# A nanobody against ribosomal protein S12 from Piroplasmida

How can a few antibody loops grip a surface that is partly oily and partly charged? Nonpolar side chains gain from being covered, but polar groups pay for losing their water unless they find new partners. This site, on 40S ribosomal protein S12 from Piroplasmida, posed both problems at once. All structures and outcomes here were computed, so each statement about binding is a prediction from a modelled interface, not a measurement.

The target sequence was: MAEDGSPEVINYMDEDEHVTDLSTAIQKVLLFSLSHGGLVRGLHEVAKALDSKTAQVCFLSKGCSEPAYVKLVQALCKEHSIPLIETDVDSKTLGQWSGLCKYDIEGKPRKIVGATSVAVKDFGEESEALVFLQKHISKLKK

The starting nanobody, and the first lead, was: DVQLQESGGGLVQAGGSLRLSCAASGSITSMLNVGWWRQAPGKEREFVARINILGDVDLADSVKGRFTISIDSAENTLALQMNRLKPEDTAVYYCFANWAGTYWGQGTQVTVSS

Predicted structure:
């Protein structure tokens, strides 16, 4: 039991919740990366991170209506050997998980800006979600 | 944290070969990326080579055809075989690994004399 006289550390990992699917793993990985400052968002910023070889993984929403950008991301990931995870998560959800929310003056989400792709430079901390993601990526071998 | 230790640096004549090795405290084949960057005096750190978790290799254009990056799973080491070395290859070579964060070795000096 944590000592009550100390600042309380809320460890959501103390619950018996296991990562059982890819979407949950992506959500948690993006949360950790965002809070650590390792998440890259924005069309130009993602392409720059892929091209500069500083991104470790890239996520791409399958529901994208911008085929030229999708082809660019796919080509950069192939050229620079960056694992690309194409996910069923739509662009609004990916944007929300990546912190692309506008907040009103009361701190409530007002608008979610969608993201076709996001890139990870740093995952922050080791997690069950990161281990799940690593196993998923390793199974993509041809 | 992943701890990395380079070895194999030294002085070599132009045209010669050198093999760098990097030992890791964690399983190299489980890292998202492992590889090498280098830094020459007065220059910014430069990408050299990496292998991702899928086994795909990426090499800087300046070293293609001369350098080979590989993993020895049995020894849990990363290697950089450097052939046809040029004075321009003179630098401190850093092993790196990507897992939750990016981890670096302390570096090993490679000096190529003309």

Residues are numbered sequentially along each chain, without an antibody numbering scheme. Every swap was made in the binder.

1. The first design combined N33R in CDR1 with L54M in CDR2. N33 had only grazed the target's Q56, while L54 lay against target residues I137, S138, L140 and K141. The pair was expected to hurt badly. No reliable bound arrangement emerged, leaving no new contacts to inspect and no way to divide the blame. The starting sequence remained the current lead.

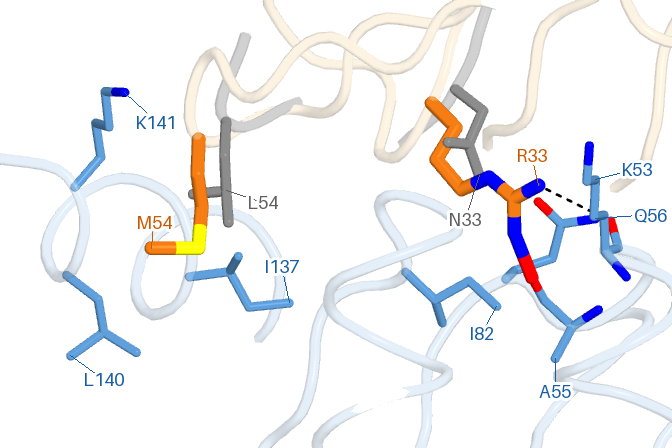
N33R and L54M near target residues Q56, I137, L140 and K141, with old side chains gray, new ones orange and the target's residues blue. Each close-up shows one of several predicted models, with close polar atoms joined by dashes; the description keeps to bonds found in a majority of the models.

2. Next came I53L in CDR2, where isoleucine rested on Q134, I137 and S138 of a target helix. The modelled interaction was about as strong as before. Leucine met the same residues, suggesting that this spot accepted either branching pattern in a nonpolar side chain of that size. The swap was not carried forward.

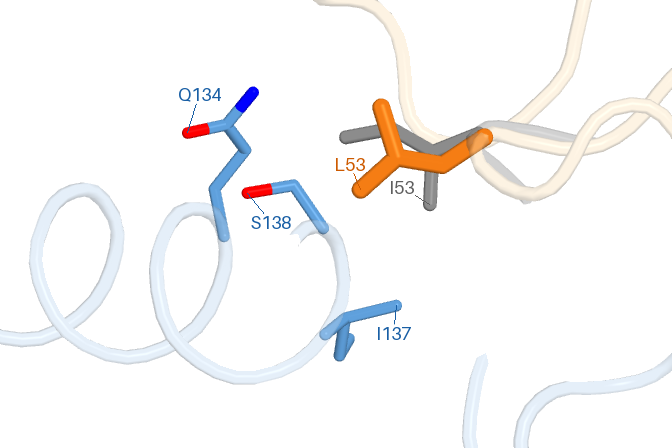
I53L beside the target's Q134, I137 and S138.

3. G101R added a long, positive side chain to CDR3, where glycine had just brushed the target's D122. By the model, this design was more likely to bind. Arginine made only light contact with target residues H36, D122 and G124, and the binder's L54 lost touch with the target's I137. Attraction to the acidic D122 was a plausible reason, although such faint contacts did not establish it. This became the current lead.

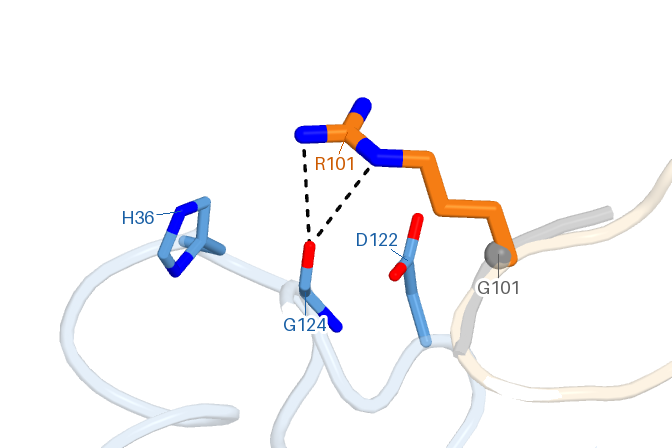
G101R with the target's H36, D122 and G124.

4. L54I moved the branch point of a side chain that now touched the target's S138 and L140. Predicted binding was essentially unchanged. Isoleucine sat against target residues I137, L140 and K141, apparently trading one set of contacts for a comparable one. The current lead kept its leucine.

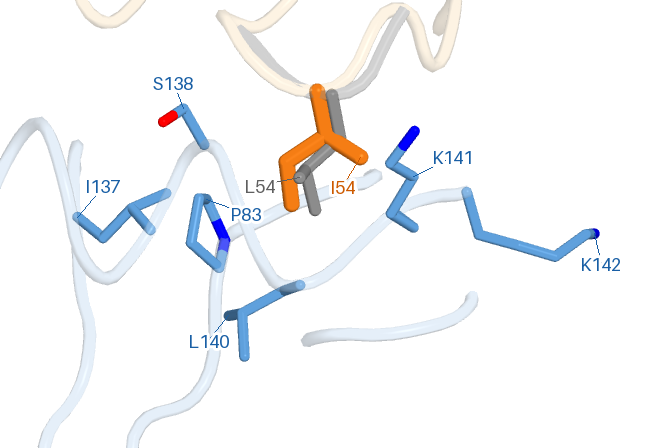
L54I among the target's I137, S138, L140 and K141.

5. This design shortened two CDR2 residues, with L54G and D56S. L54 had leaned on the target's S138 and L140, and D56 had skimmed its S81. The modelled interaction got much weaker. Glycine held no lasting contact, while serine lay against the target's K142. Lost nonpolar cover and the removal of a negative charge near a lysine could both have mattered. Neither swap was kept.

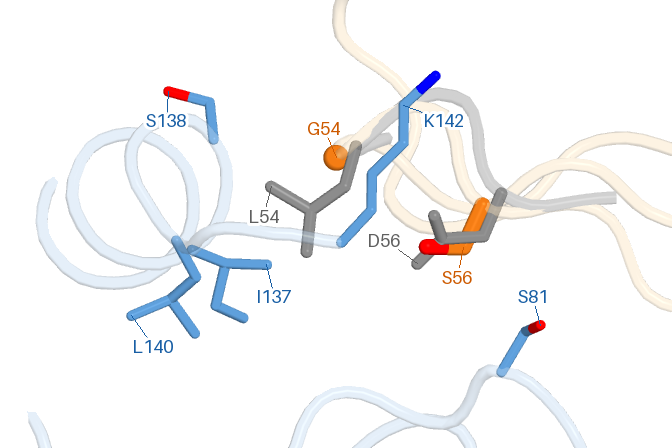
L54G and D56S near the target's S81, S138, L140 and K142.

6. R50M and D56K were then made together in CDR2. R50 had donated hydrogen bonds to the backbone of the target's K53 and H80, whereas D56 had little more than a passing contact with its S81. The result was far less likely to bind, by the model, and was set aside. It had no dependable placement on the target. Methionine could not replace arginine's hydrogen bonds, and the new lysine may have been repelled by target lysines, but the effects could not be separated.

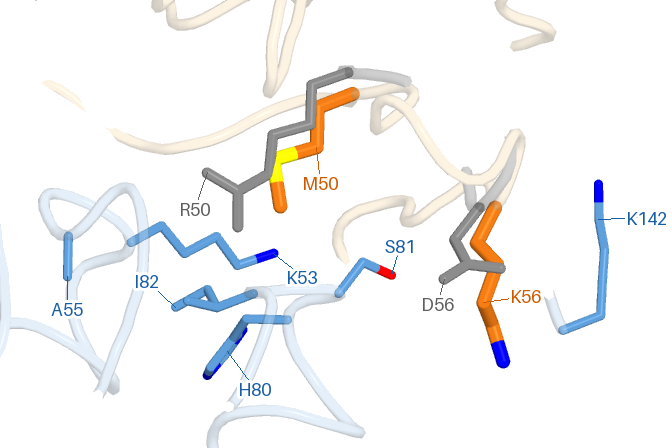
R50M and D56K with the target's K53, H80, S81 and K142.

7. N52M replaced a CDR2 asparagine that hydrogen-bonded to the backbone of the target's S81. The swap was expected to hurt considerably. Methionine still touched S81, but the hydrogen bond was gone. Covering a polar backbone group without giving it a partner was probably costly, and the current lead stood.

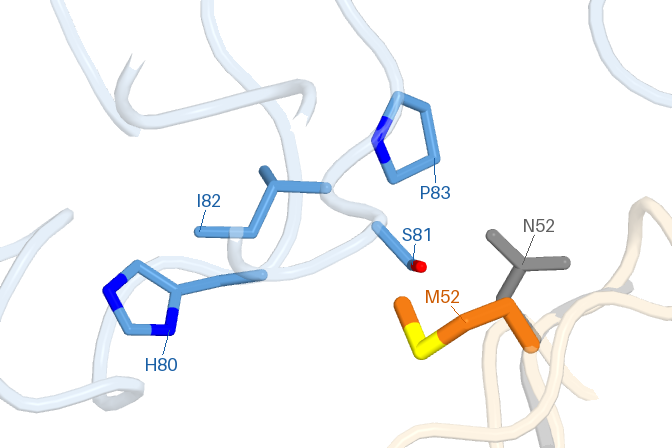
N52M beside the target's H80, S81, I82 and P83.

8. L54G was now tried alone, removing the side chain that met the target's S138 and L140. The modelled interaction got weaker. Glycine again found no stable contact, consistent with a need for nonpolar bulk here. The loss was smaller than in design 5, which suggested that D56S had added harm of its own. Leucine stayed.

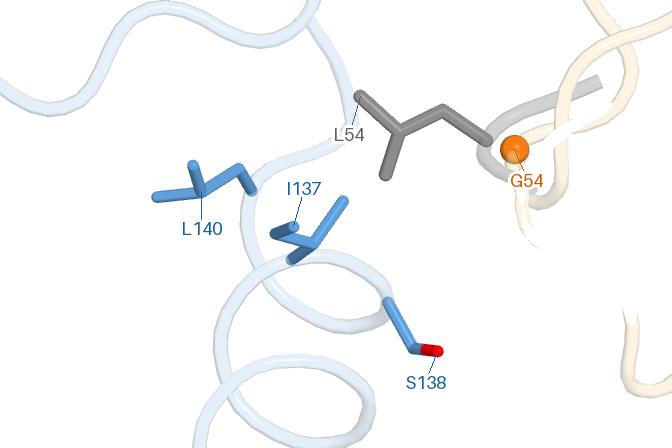
L54G opposite the target's I137, S138 and L140.

9. R50A cut to a methyl group the arginine that reached the backbone of the target's K53 and H80. Binding became much less likely, by the model, and the design was dropped. No convincing complex formed. With no accompanying swap, the loss belonged to position 50, most likely because alanine could neither span the gap nor donate those hydrogen bonds.

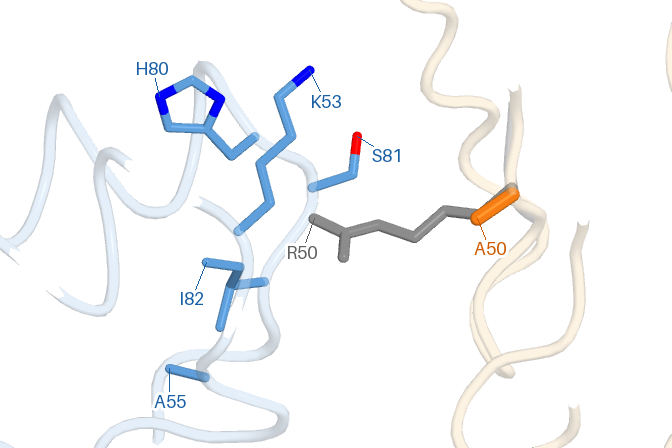
R50A with the target's K53, H80 and S81.

10. N33Y put an aromatic ring where asparagine had lightly touched the target's Q56 and S81. This was expected to do substantial harm. The model could not place the binder with any certainty, so no contacts explained the result. Tyrosine may have been too long for the space, as arginine may have been in design 1. The current lead was unchanged.

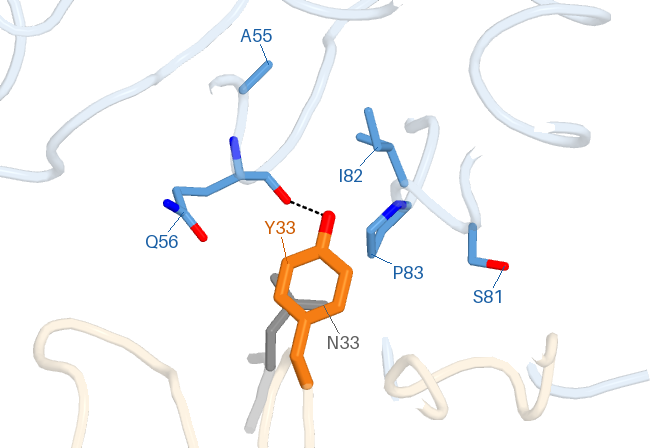
N33Y near the target's A55, Q56 and S81.

11. N98Y made the same substitution in CDR3, at an asparagine that lay against the target's Q56. The modelled interaction weakened sharply, and the swap was discarded. Again there was no trustworthy bound structure. One possibility was that the large ring crowded Q56 and displaced the neighbouring binder residues W99 and A100.

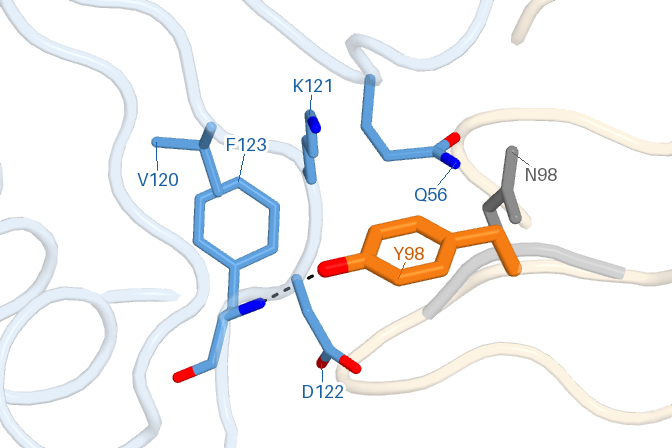
N98Y with the target's Q56, K121, D122 and F123.

12. R50E reversed the charge of the residue bonded to the backbone of the target's K53 and H80. By the model, this design was far less likely to bind. It settled into no credible complex. Backbone carbonyls need hydrogen-bond donors, and glutamate offered only acceptors, which probably explained the loss. The current lead retained arginine.

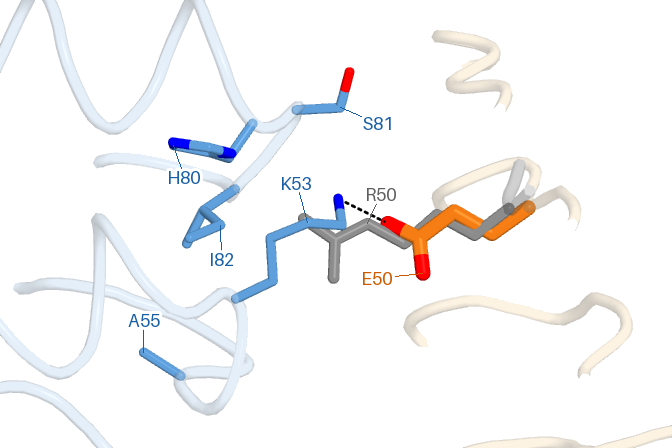
R50E facing the target's K53, H80 and S81.

13. L32F enlarged a CDR1 side chain that rested on the target's F123. The modelled interaction got stronger. Phenylalanine kept that contact and also reached target residues V57, L130, Q134 and I137, apparently filling a mostly nonpolar hollow more completely. Elsewhere, binder N52 gained contact with target P83, R101 settled against target D122, and L54 exchanged the target's S138 for I137. This design, carrying L32F and G101R, became the current lead.

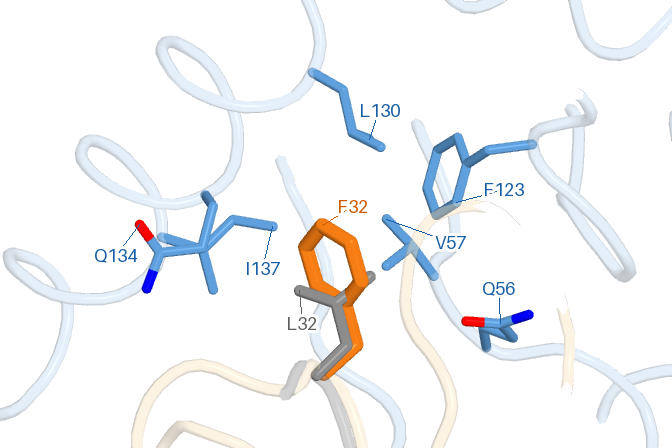
L32F among the target's V57, F123, L130, Q134 and I137.

14. R50L and L54R exchanged the side chains of two CDR2 positions. R50 had lain along the target's K53 and bonded to its backbone and that of H80; L54 had touched target residues I137, L140 and K141. The combination was expected to hurt greatly and was not kept. L50 merely grazed the target's S81, while R54 still met I137 and L140. Binder N33 and N98 gained hydrogen bonds to target Q56, but F32, N52 and R101 each lost contact with a partner. The missing R50 bonds fitted the earlier losses, though R54 may have contributed.

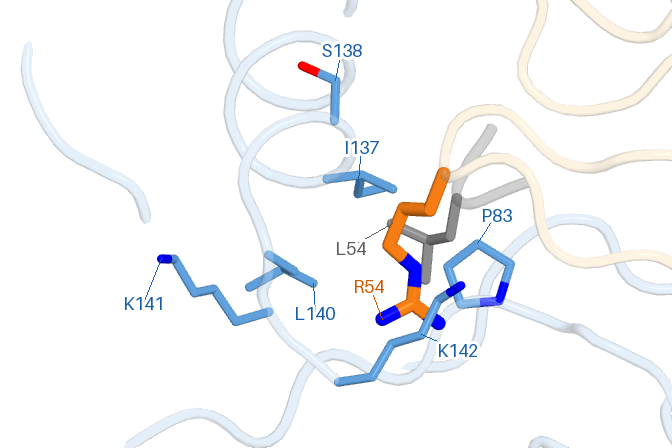
L54R near the target's I137, L140 and K141.

15. N33H was paired with I53L. N33 had been in faint contact with the target's Q56 and S81, and I53 had rested on its Q134 and I137. Together the swaps were expected to help. Histidine lay against Q56 and hydrogen-bonded to its backbone, while leucine kept isoleucine's partners. Binder N52 lost contact with target P83, and L54 with target L140. Since I53L alone had been neutral in design 2, histidine was the likelier source of the gain, although that test used an earlier lead. Its compact polar ring perhaps fitted where tyrosine had not. Both swaps were carried forward.

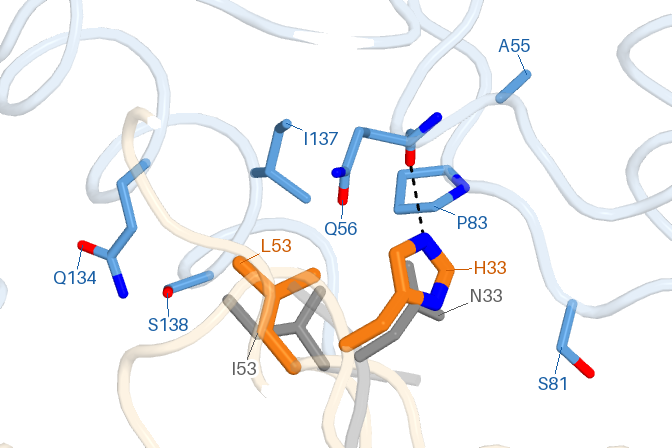
N33H and I53L with the target's Q56, S81, Q134 and I137.

That last design was the best overall. With L32F, N33H, I53L and G101R, it was much more likely to bind than the start, by the model, and its interface was predicted with confidence.

Its sequence was: DVQLQESGGGLVQAGGSLRLSCAASGSITSMFHVGWWRQAPGKEREFVARINLLGDVDLADSVKGRFTISIDSAENTLALQMNRLKPEDTAVYYCFANWARTYWGQGTQVTVSS

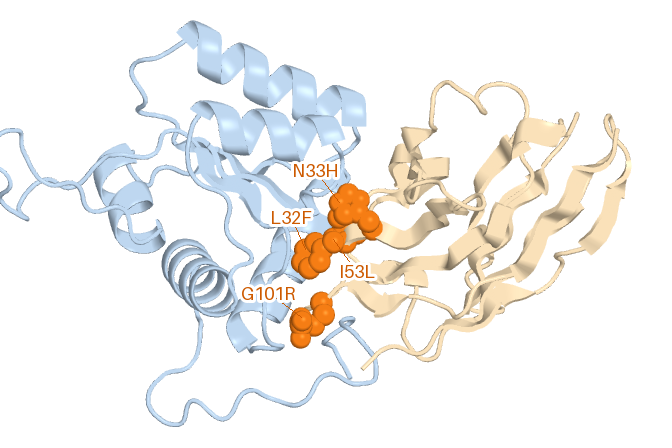
The final complex, with the target pale blue, the binder pale orange and side chains that differ from the start as orange spheres.

What did this target want from a binder? The predictions favored hydrogen bonds to its exposed backbone: R50 to target K53 and H80, N52 to target S81, and probably H33 to target Q56. They also favored nonpolar cover, with phenylalanine at binder position 32 in the hollow by target F123, and leucine or isoleucine at 53 and 54 along the helix bearing target I137. Arginine was preferred to glycine at 101, where it finally formed a salt bridge with target D122.

Other contacts were present at both start and finish but went untested. Binder D58 paired with target K53, W99 bonded to target E126 and covered L130 and V131, and A100 made backbone hydrogen bonds with target F123 and G124.

The predictions argued against replacing R50, putting methionine at 52, placing tyrosine at 33 or 98, stripping 54 to glycine and, less certainly, removing the acid at 56. They favored a binder that filled the nonpolar hollow while giving the target's backbone well-fitted polar partners.